The target was a YbjN domain-containing protein from an unclassified Olsenella.

Target sequence, possibly a single domain of the protein: MTIKSSGATPLDGLTLGQGGTAFAPCDDDSSYAYYERAGAGCSVIYEQGDDHPYLRFSPNWMLPEGARDRRAWQRFVFGLEDDRALELRVDFSDGEVRYFYSGTPLEELDDIERSIDEGVEFVTSLYPDVVRFVGEQLAPA

Starting nanobody, numbered sequentially rather than by an antibody scheme: QVQLVESGGGLVQAGGSLRLSCAASGFTFPMPYLAWYRQAPGKEREWVAAILPAFNEIKYADSVKGRFTISRDNAKNTVYLQMNSLKPEDTAVYYCYVISRGGYWGQGTQVTVSA

Folding the sequences together gives this model.
């Protein structure tokens, strides 16, 4: 079924990368797809920017209230020893974790597909570490 | 066994209001994308509004901003579209669309706005 909107991006209706749903409009200039890898989920938004498109990734992780310590989160991120982890954002009021990737200009579908796969893989590969981090924060004394 | 059932459509005069509902069942995991689409006669199906729980965002097409409100009731597993200040241009079949592990469409409900 073909979907069209007044602000549809070039990704609408396409299935890109591994394990994703077809992209669907989520704003006049943005499209959404959901990815699952090794049992971990990741939401992806493609946004048409003024200069170039942007990708945003949400791992769909909701940190429970007992695991929302800013300093503990910072130690966890630095412990990963991966500069991309510095782009993880947490809204400590509701515990939502996001990963924002602002790619350079994406001129070909292969470039977009590779960027999506790399972002999804990075985010989903962290899931075991996040589970351990949460478990350590919630463990009794 | 995934099911989406829309209701609440009908005939209404311009300037009036309608509230659409989409009852969702058969999902066993989160629904990170909840949306309404519409299709007018002779036109392609177009996006109207979406809820993106994973981003804590709600988005609307420009043509409906300020008039339509999308919402959900997690306890009832139901998505709503409140449509106010309706115009004849809003006449269409309205479809609920949900992404979970796949994309799922409802059957549609007719909305007709008379001048």
């Amino acid at each position: 079924m073909t979907i069209k909107s007044s602000g549809a991006t070039p990704l609408d209706g396409l299935t890109l990368g591994q394990g994703g749903t077809a992209f669907a409009p989520c704003d006049d200039d943005s499209s959404y797809a959901y990815y699952e890898r090794a049992g971990a989920g990741c939401s992806v938004i493609y946004e048409q920017g003024d200069d170039h498109p942007y990708l945003r990734f949400s791992p769909n992780w909701m940190l429970p209230e007992g695991a929302r310590d800013r300093r503990a989160w910072q130690r966890f991120v630095f412990g990963l020893e991966d500069d991309r982890a510095l782009e993880l954002r947490v809204d400590f009021s509701d515990g939502e974790v996001r990963y924002f990737y602002s790619g350079t200009p994406l001129e070909e579908l292969d470039d977009i597909e590779r960027s999506i796969d790399e972002g999804v893989e990075f985010v989903t590969s962290l899931y075991p570490d996040v589970v351990r981090f949460v478990g350590e924060q919630l463990a009794p004394a | 066994q995934v099911q989406l059932v829309e209701s609440g459509g009908g005939l209404v005069q311009a300037g009036g209001s309608l509230r659409l509902s989409c009852a969702a069942s058969g999902f066993t995991f989160p629904m990170p994308y909840l949306a309404w689409y519409r299709q007018a006669p002779g036109k392609e199906r177009e996006w109207v509004a979406a809820i993106l729980p994973a981003f804590n965002e709600i988005k609307y097409a420009d043509s409906v901003k300020g008039r339509f409100t999308i919402s959900r009731d997690n306890a009832k597993n139901t998505v709503y579209l409140q449509m106010n200040s309706l115009k004849p241009e809003d006449t269409a079949v309205y479809y609920c669309y949900v992404i979970s592990r796949g994309g799922y469409w409802g059957q549609g409900t007719q909305v007709t706005v008379s001048a």

Every structure and binding verdict here came from computation, and none was measured.

## Step 1: A54F

The first change put a phenylalanine in place of Ala54, in the binder's CDR2. The starting design had no reliable placement on the target, so the alanine had no known partners. Predicted affinity went down. The variant was no more firmly placed, which left no contacts to explain the drop, and the starting design remained the incumbent, the best so far.

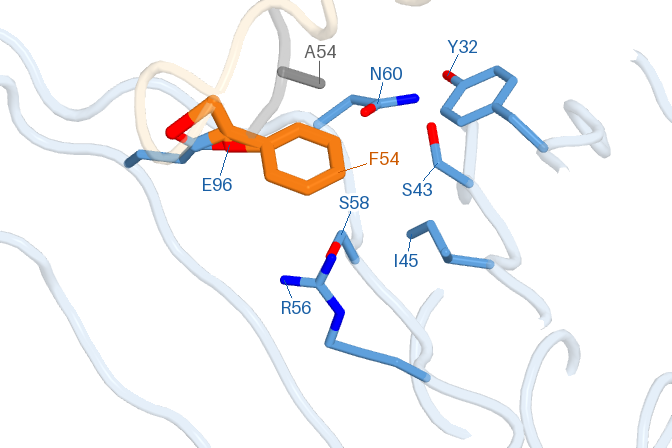
A54F near target Tyr32, Ser58 and Asn60, with the old side chain gray, the new one orange and target residues blue. Dashes in these pictures mark polar contacts in a single prediction; only those that persist from model to model count as bonds in the text.

## Step 2: Y33M

Tyr33, in the binder's CDR1 and likewise without assignable contacts, traded its ring for a flexible methionine. I'd call Y33M a loser for predicted binding. The model still could not settle on a binding mode, so the cause was unclear, and the tyrosine stayed.

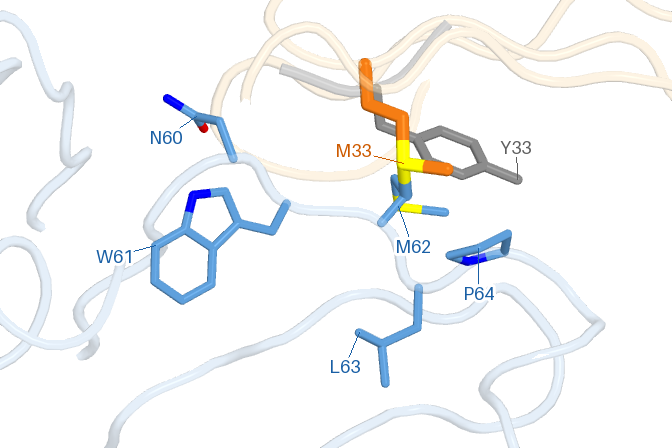
Y33M with target Asn60, Trp61 and Met62, the old binder overlaid on the new pose.

## Step 3: I99Y

In CDR3, the binder's Ile99, whose partners were unknown, became a larger, aromatic tyrosine. For the binder carrying I99Y, predicted association was disfavored relative to the incumbent. No dependable interface appeared to account for this, and the change was dropped.

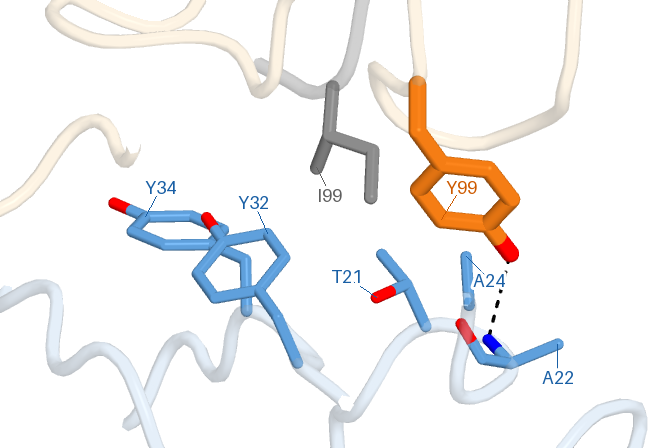
I99Y beside target Thr21, Tyr32 and Tyr34.

## Step 4: F55W

The binder's Phe55, another CDR2 residue with no established contacts, was enlarged to tryptophan. Introduced into the incumbent, F55W produced a loss in modelled binding. The placement remained too uncertain to blame any particular clash, and the phenylalanine was kept.

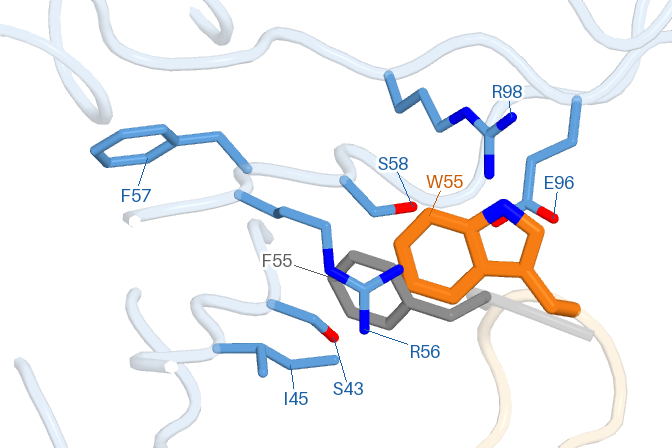
F55W among target Ser43, Ile45, Arg56 and Phe57.

## Step 5: L52Y

Leu52, also in the binder's CDR2 and also without defined partners, gave way to tyrosine. With L52Y, computed binding came out weaker than for the incumbent. Neither version docked convincingly, so the structures offered no reason, and the leucine stayed.

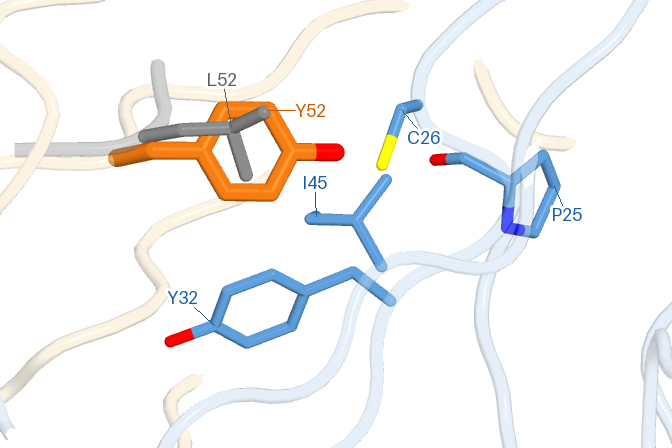
L52Y near target Cys26, Tyr32 and Ile45.

## Step 6: R101G

This change stripped the side chain and positive charge from the binder's Arg101, in CDR3, which had no contacts I could trust. According to the prediction, R101G made the binder worse at holding the target. Losing a cation might matter against so acidic a protein, but without a credible complex that was only a guess. The arginine was retained.

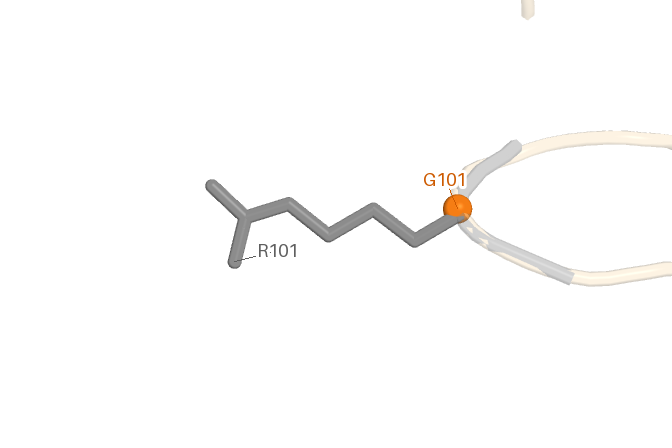
R101G with the old binder overlaid on the new pose and no target residue close enough to draw.

## Step 7: Y33R

The binder's Tyr33, still without known partners, was replaced by a positively charged arginine. The affinity forecast fell. The variant found no well-defined site, so contacts could not explain the result, and the starting design stood.

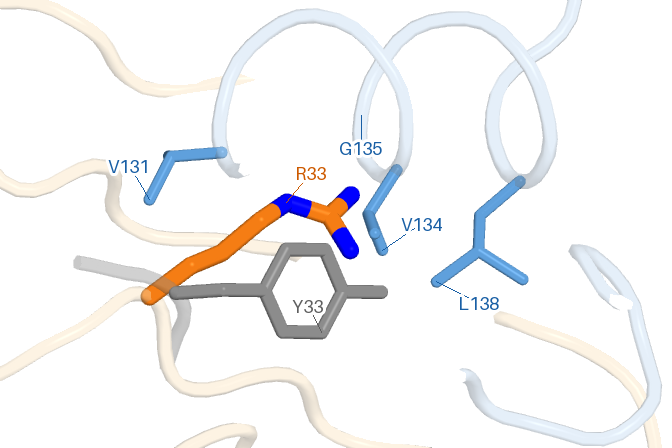
Y33R with target Val131, Val134 and Leu138, the old binder overlaid on the new pose.

## Step 8: I99F

The binder's Ile99, its surroundings still undefined, became phenylalanine, a ring without tyrosine's hydroxyl. I'd count I99F a loser for expected binding. Again there was no trustworthy complex to read, though both aromatics had now trailed the isoleucine, which stayed.

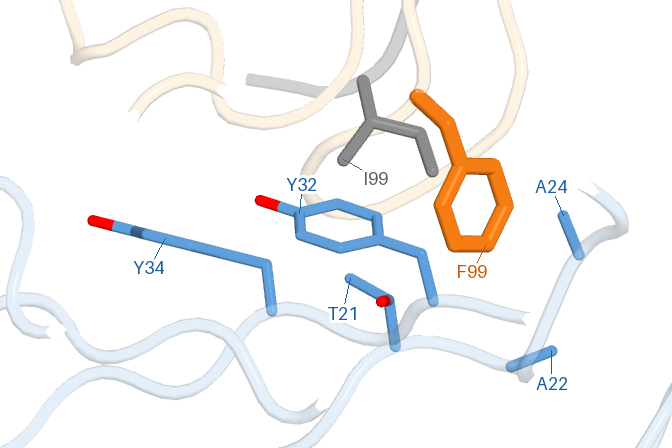
I99F beside target Ala22, Tyr32 and Tyr34.

## Step 9: Y33F

Here the binder's Tyr33, with no contacts yet assigned, lost only its hydroxyl. For the binder carrying Y33F, predicted association was strongly favored over the incumbent, and this variant took its place.

The nanobody now had a definite position, with Phe33 packed against target Cys26 and Tyr32. I inferred that this spot suited a flat, nonpolar ring. A tyrosine hydroxyl would need room and a hydrogen-bond partner there, while methionine and arginine lacked the ring altogether.

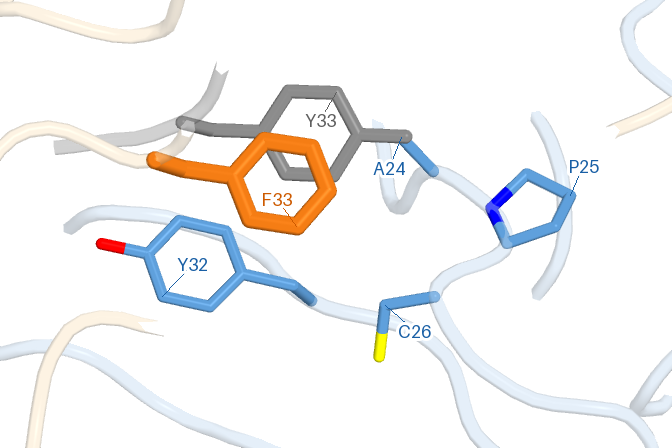
Y33F with target Ala24, Pro25, Cys26 and Tyr32.

## Step 10: N56R

On the Y33F background, the binder's Asn56 in CDR2, which hydrogen-bonded to target Asp94, became arginine. Introduced into the incumbent, N56R produced a gain in predicted binding and was carried forward.

The arginine formed salt bridges with target Asp91, Asp94 and Glu96, and packed against Asp91, Glu96 and Arg98. Next door, binder Phe55 picked up target Ser43 but lost its contact with Arg98 and its backbone hydrogen bond to Glu96. A long cation reaching into a cluster of carboxylates probably outweighed both those losses and the repulsion from target Arg98.

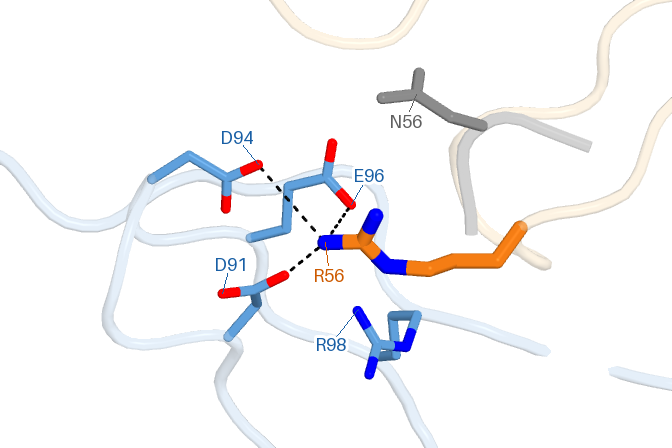
N56R among target Asp91, Asp94, Glu96 and Arg98.

## Step 11: L52Y

L52Y was tried again, now on Y33F+N56R, where the binder's Leu52 rested against target Cys26 and Tyr32. With this change, modelled binding came out far weaker than for the incumbent. The complex lost its defined arrangement, and the leucine was kept. Since Leu52 shared its partners with binder Phe33, I suspected there was too little room for a second ring.

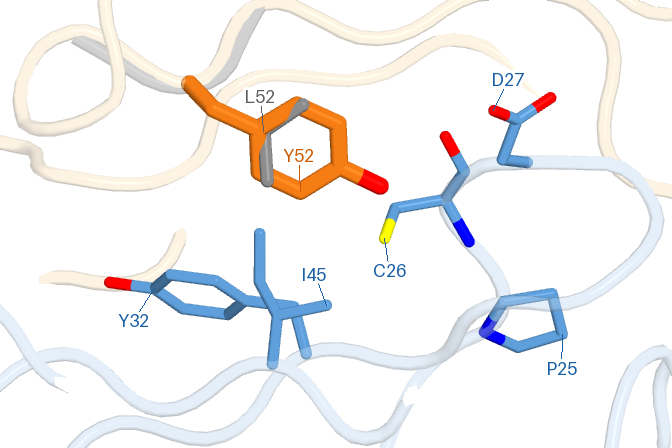
L52Y with target Cys26, Asp27, Tyr32 and Ile45, the variant overlaid on the earlier design's pose.

## Step 12: M31P

The binder's Met31, in CDR1, lay against target Asn60, Trp61, Met62 and Glu96 before being changed to proline. According to the prediction, M31P made the binder worse at holding the target, so it was set aside.

Pro31 made no lasting contact. Binder Pro32 gained a backbone hydrogen bond to target Tyr32 and packing on Tyr34, but binder Phe29, Pro30 and Arg56 let go of target Tyr34, Met62 and Asp91, respectively. A third consecutive proline probably reshaped the loop, at a cost the new contacts did not cover.

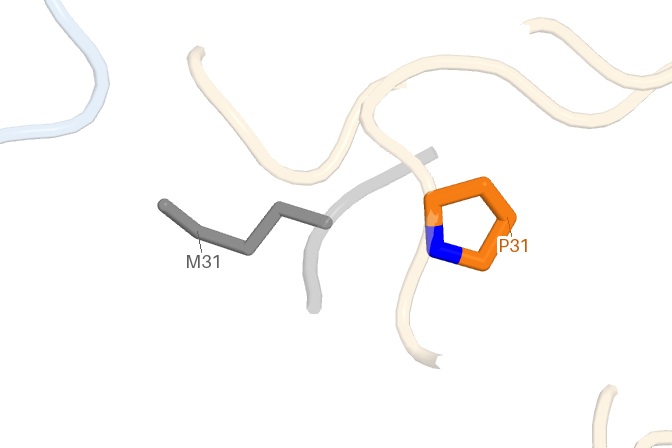
M31P with the old binder overlaid on the new pose and no target residue within drawing range.

## Step 13: L52F

The binder's Leu52, still packed on target Cys26 and Tyr32, was next changed to phenylalanine. Predicted affinity dropped sharply, and the incumbent stood. The variant could no longer be placed with confidence. Since removing tyrosine's hydroxyl had not rescued a ring here, aromatic bulk or shape seemed the likelier problem.

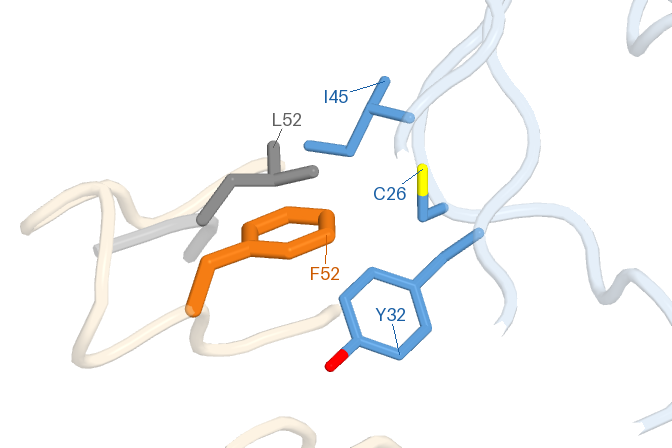
L52F beside target Cys26, Tyr32 and Ile45.

## Step 14: I99N

In the incumbent, the binder's Ile99 packed against target Thr21, Tyr32 and Tyr34. This step substituted asparagine, similar in size but polar. I'd call I99N a heavy loser for predicted binding, and it was discarded.

The docking became unreliable, plausibly because an amide was a poor substitute for hydrocarbon against the target's tyrosines. Together with the earlier aromatics, tested before there was a firm interface, this suggested a preference for a compact aliphatic side chain.

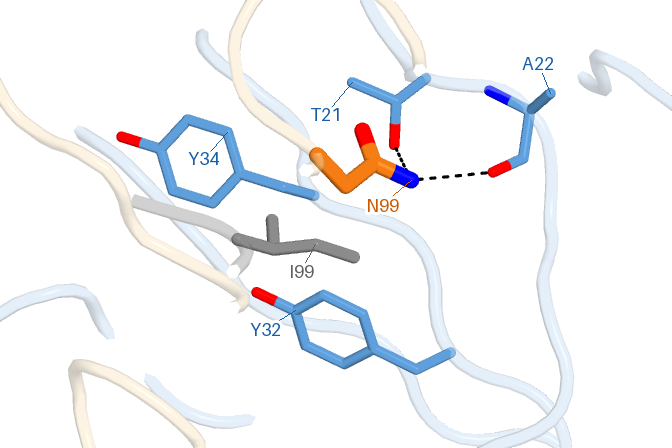
I99N near target Thr21, Ala22, Tyr32 and Tyr34.

## Step 15: F33M

The binder's Phe33, in contact with target Cys26 and Tyr32, was exchanged for methionine. For the binder carrying F33M, modelled association was strongly disfavored relative to the incumbent. The binding mode dissolved into uncertainty, and Phe33 stayed. Hydrophobicity alone was apparently not enough, and the rigid, flat ring probably supplied a fit that a flexible chain could not.

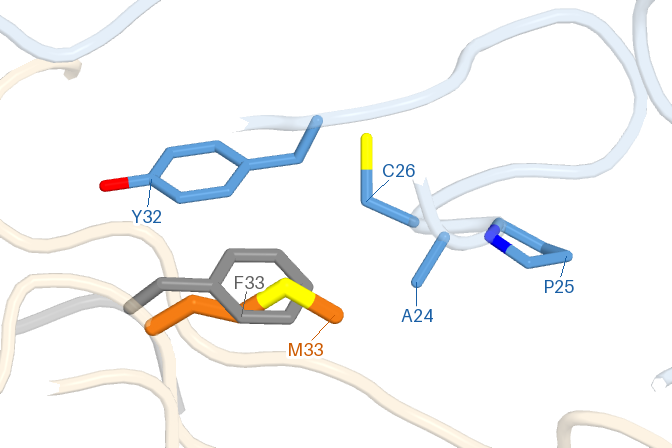
F33M with target Ala24, Cys26 and Tyr32.

## Step 16: P32H

The binder's Pro32, in CDR1, had no persistent contact with the target and was changed to histidine. Introduced into the incumbent, P32H produced a gain in computed binding, making Y33F+N56R+P32H the new incumbent.

His32 made a backbone hydrogen bond to target Tyr32, and both hydrogen-bonded to and packed against Tyr34. Binder Phe33 added target Ala24, and binder Phe55 added Tyr32. In exchange, binder Phe29, Pro30 and Met31 lost target Tyr34, Met62 and Asn60, respectively. The likely benefit was a polar ring suited to a tyrosine neighbor, perhaps helped by a backbone freed from proline's constraint.

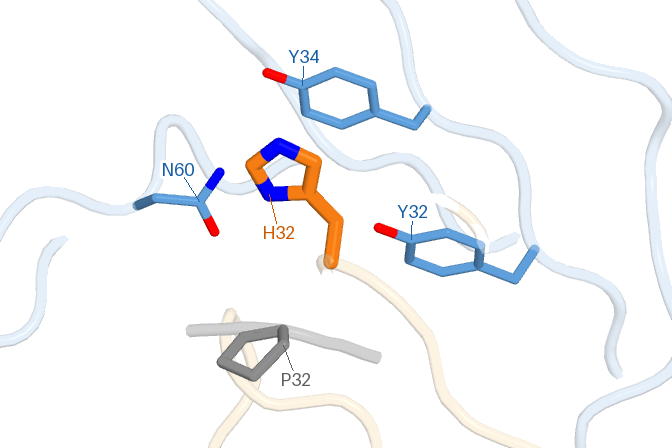
P32H beside target Tyr32, Tyr34 and Asn60.

## Step 17: M31I

The binder's Met31, which by now had no regular partner on the target, became isoleucine. With M31I, predicted binding came out about equal to the incumbent's, and the change was not adopted.

Ile31 did not engage the target either. Elsewhere, binder Tyr97 gained target Ile3, while binder Arg101 stopped packing on Glu36. With His32 in place this side chain seemed to matter little, whereas the earlier proline had removed a working methionine and constrained the backbone.

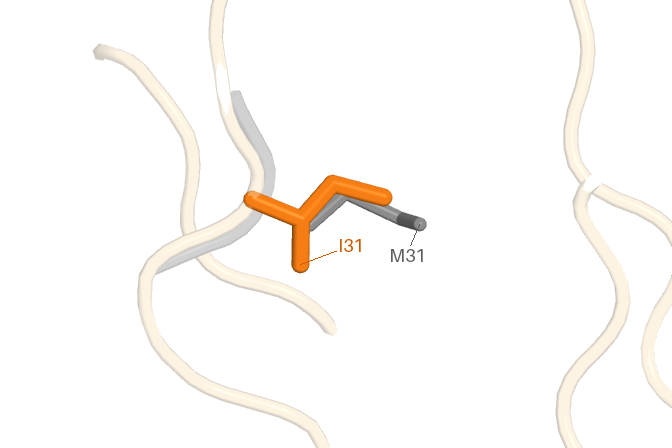
M31I, with no target residue near enough to be shown.

## Step 18: A54Y

The binder's Ala54, which packed on target Asn60 and hydrogen-bonded through its backbone to Ser58, was enlarged to tyrosine. According to the prediction, A54Y made the binder far worse at holding the target, and it was rejected.

Tyr54 only grazed Asn60, and the bond to Ser58 was gone. Binder His32 also lost its backbone bond to target Tyr32, and binder Phe55 came away from Tyr32 and Ser43. I inferred that the ring kept CDR2 from seating closely, which would also fit the earlier result with phenylalanine.

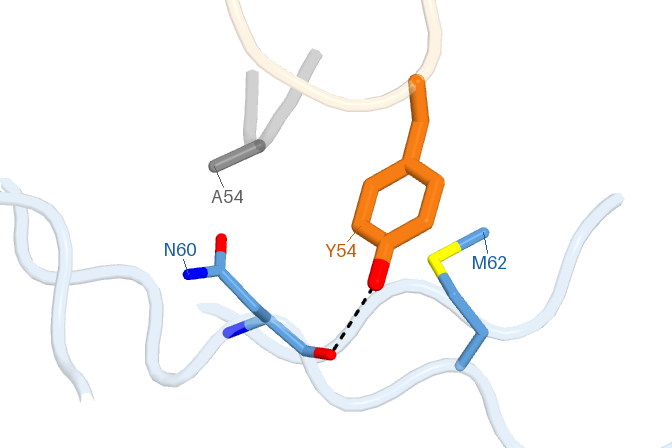
A54Y with target Asn60 and Met62, the old binder overlaid on the new pose.

## The resulting design

The best design overall carried P32H+Y33F+N56R. Its predicted binding was far better than the starting nanobody's, and its interface was modelled with confidence.

Final sequence: QVQLVESGGGLVQAGGSLRLSCAASGFTFPMHFLAWYRQAPGKEREWVAAILPAFREIKYADSVKGRFTISRDNAKNTVYLQMNSLKPEDTAVYYCYVISRGGYWGQGTQVTVSA

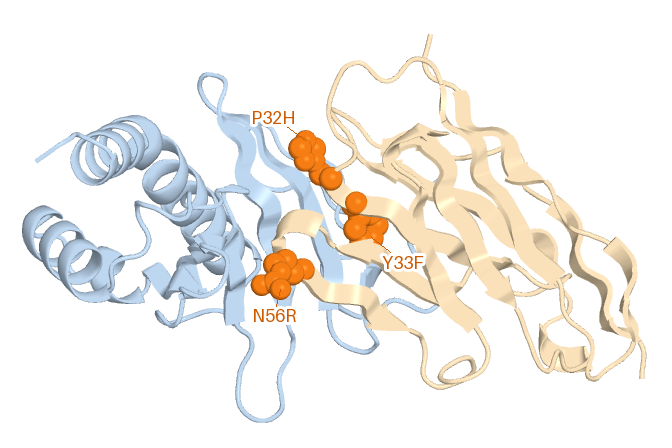
The whole final complex, with the target pale blue, the binder pale orange and the side chains that differ from the start as orange spheres.

## What this target wants

The predictions favored a closely fitted nonpolar core on the target's strands, around Ala24, Cys26, Tyr32, Tyr34 and Ile45. On the binder, that meant phenylalanine at 33, leucine at 52 and isoleucine at 99, all touching target Tyr32. Binder Phe55 extended the core across target Ser43, Ile45 and Arg56 through Ser58. Beside it, the models preferred histidine at binder position 32, bonding with both target tyrosines, and a small alanine at 54, its backbone against target Ser58.

Around the core, they favored complementary charge. In the final model, binder Arg56 retained its salt bridge to target Asp94 and packed on Met62. Binder Arg101 paired with target Glu36, binder Lys59 with target Asp27, and binder Glu57 with target Arg56. The framework also took part, with binder Tyr37 and Trp47 on the target's Pro25 stretch and binder Arg45, Tyr95 and Trp105 against its N-terminus. Of these residues, only positions 56 and 101 were varied, so the importance of the rest remained untested.

The predictions argued against aromatic rings at binder position 52 or 54, a polar amide at 99, proline at 31, and tyrosine, methionine or arginine at 33. More tentatively, because these were tried only before the binder had a defined site, they also disfavored aromatics at 99, tryptophan at 55 and glycine at 101. Enlarging a core side chain never improved predicted binding, and the largest gain came from removing a single hydroxyl.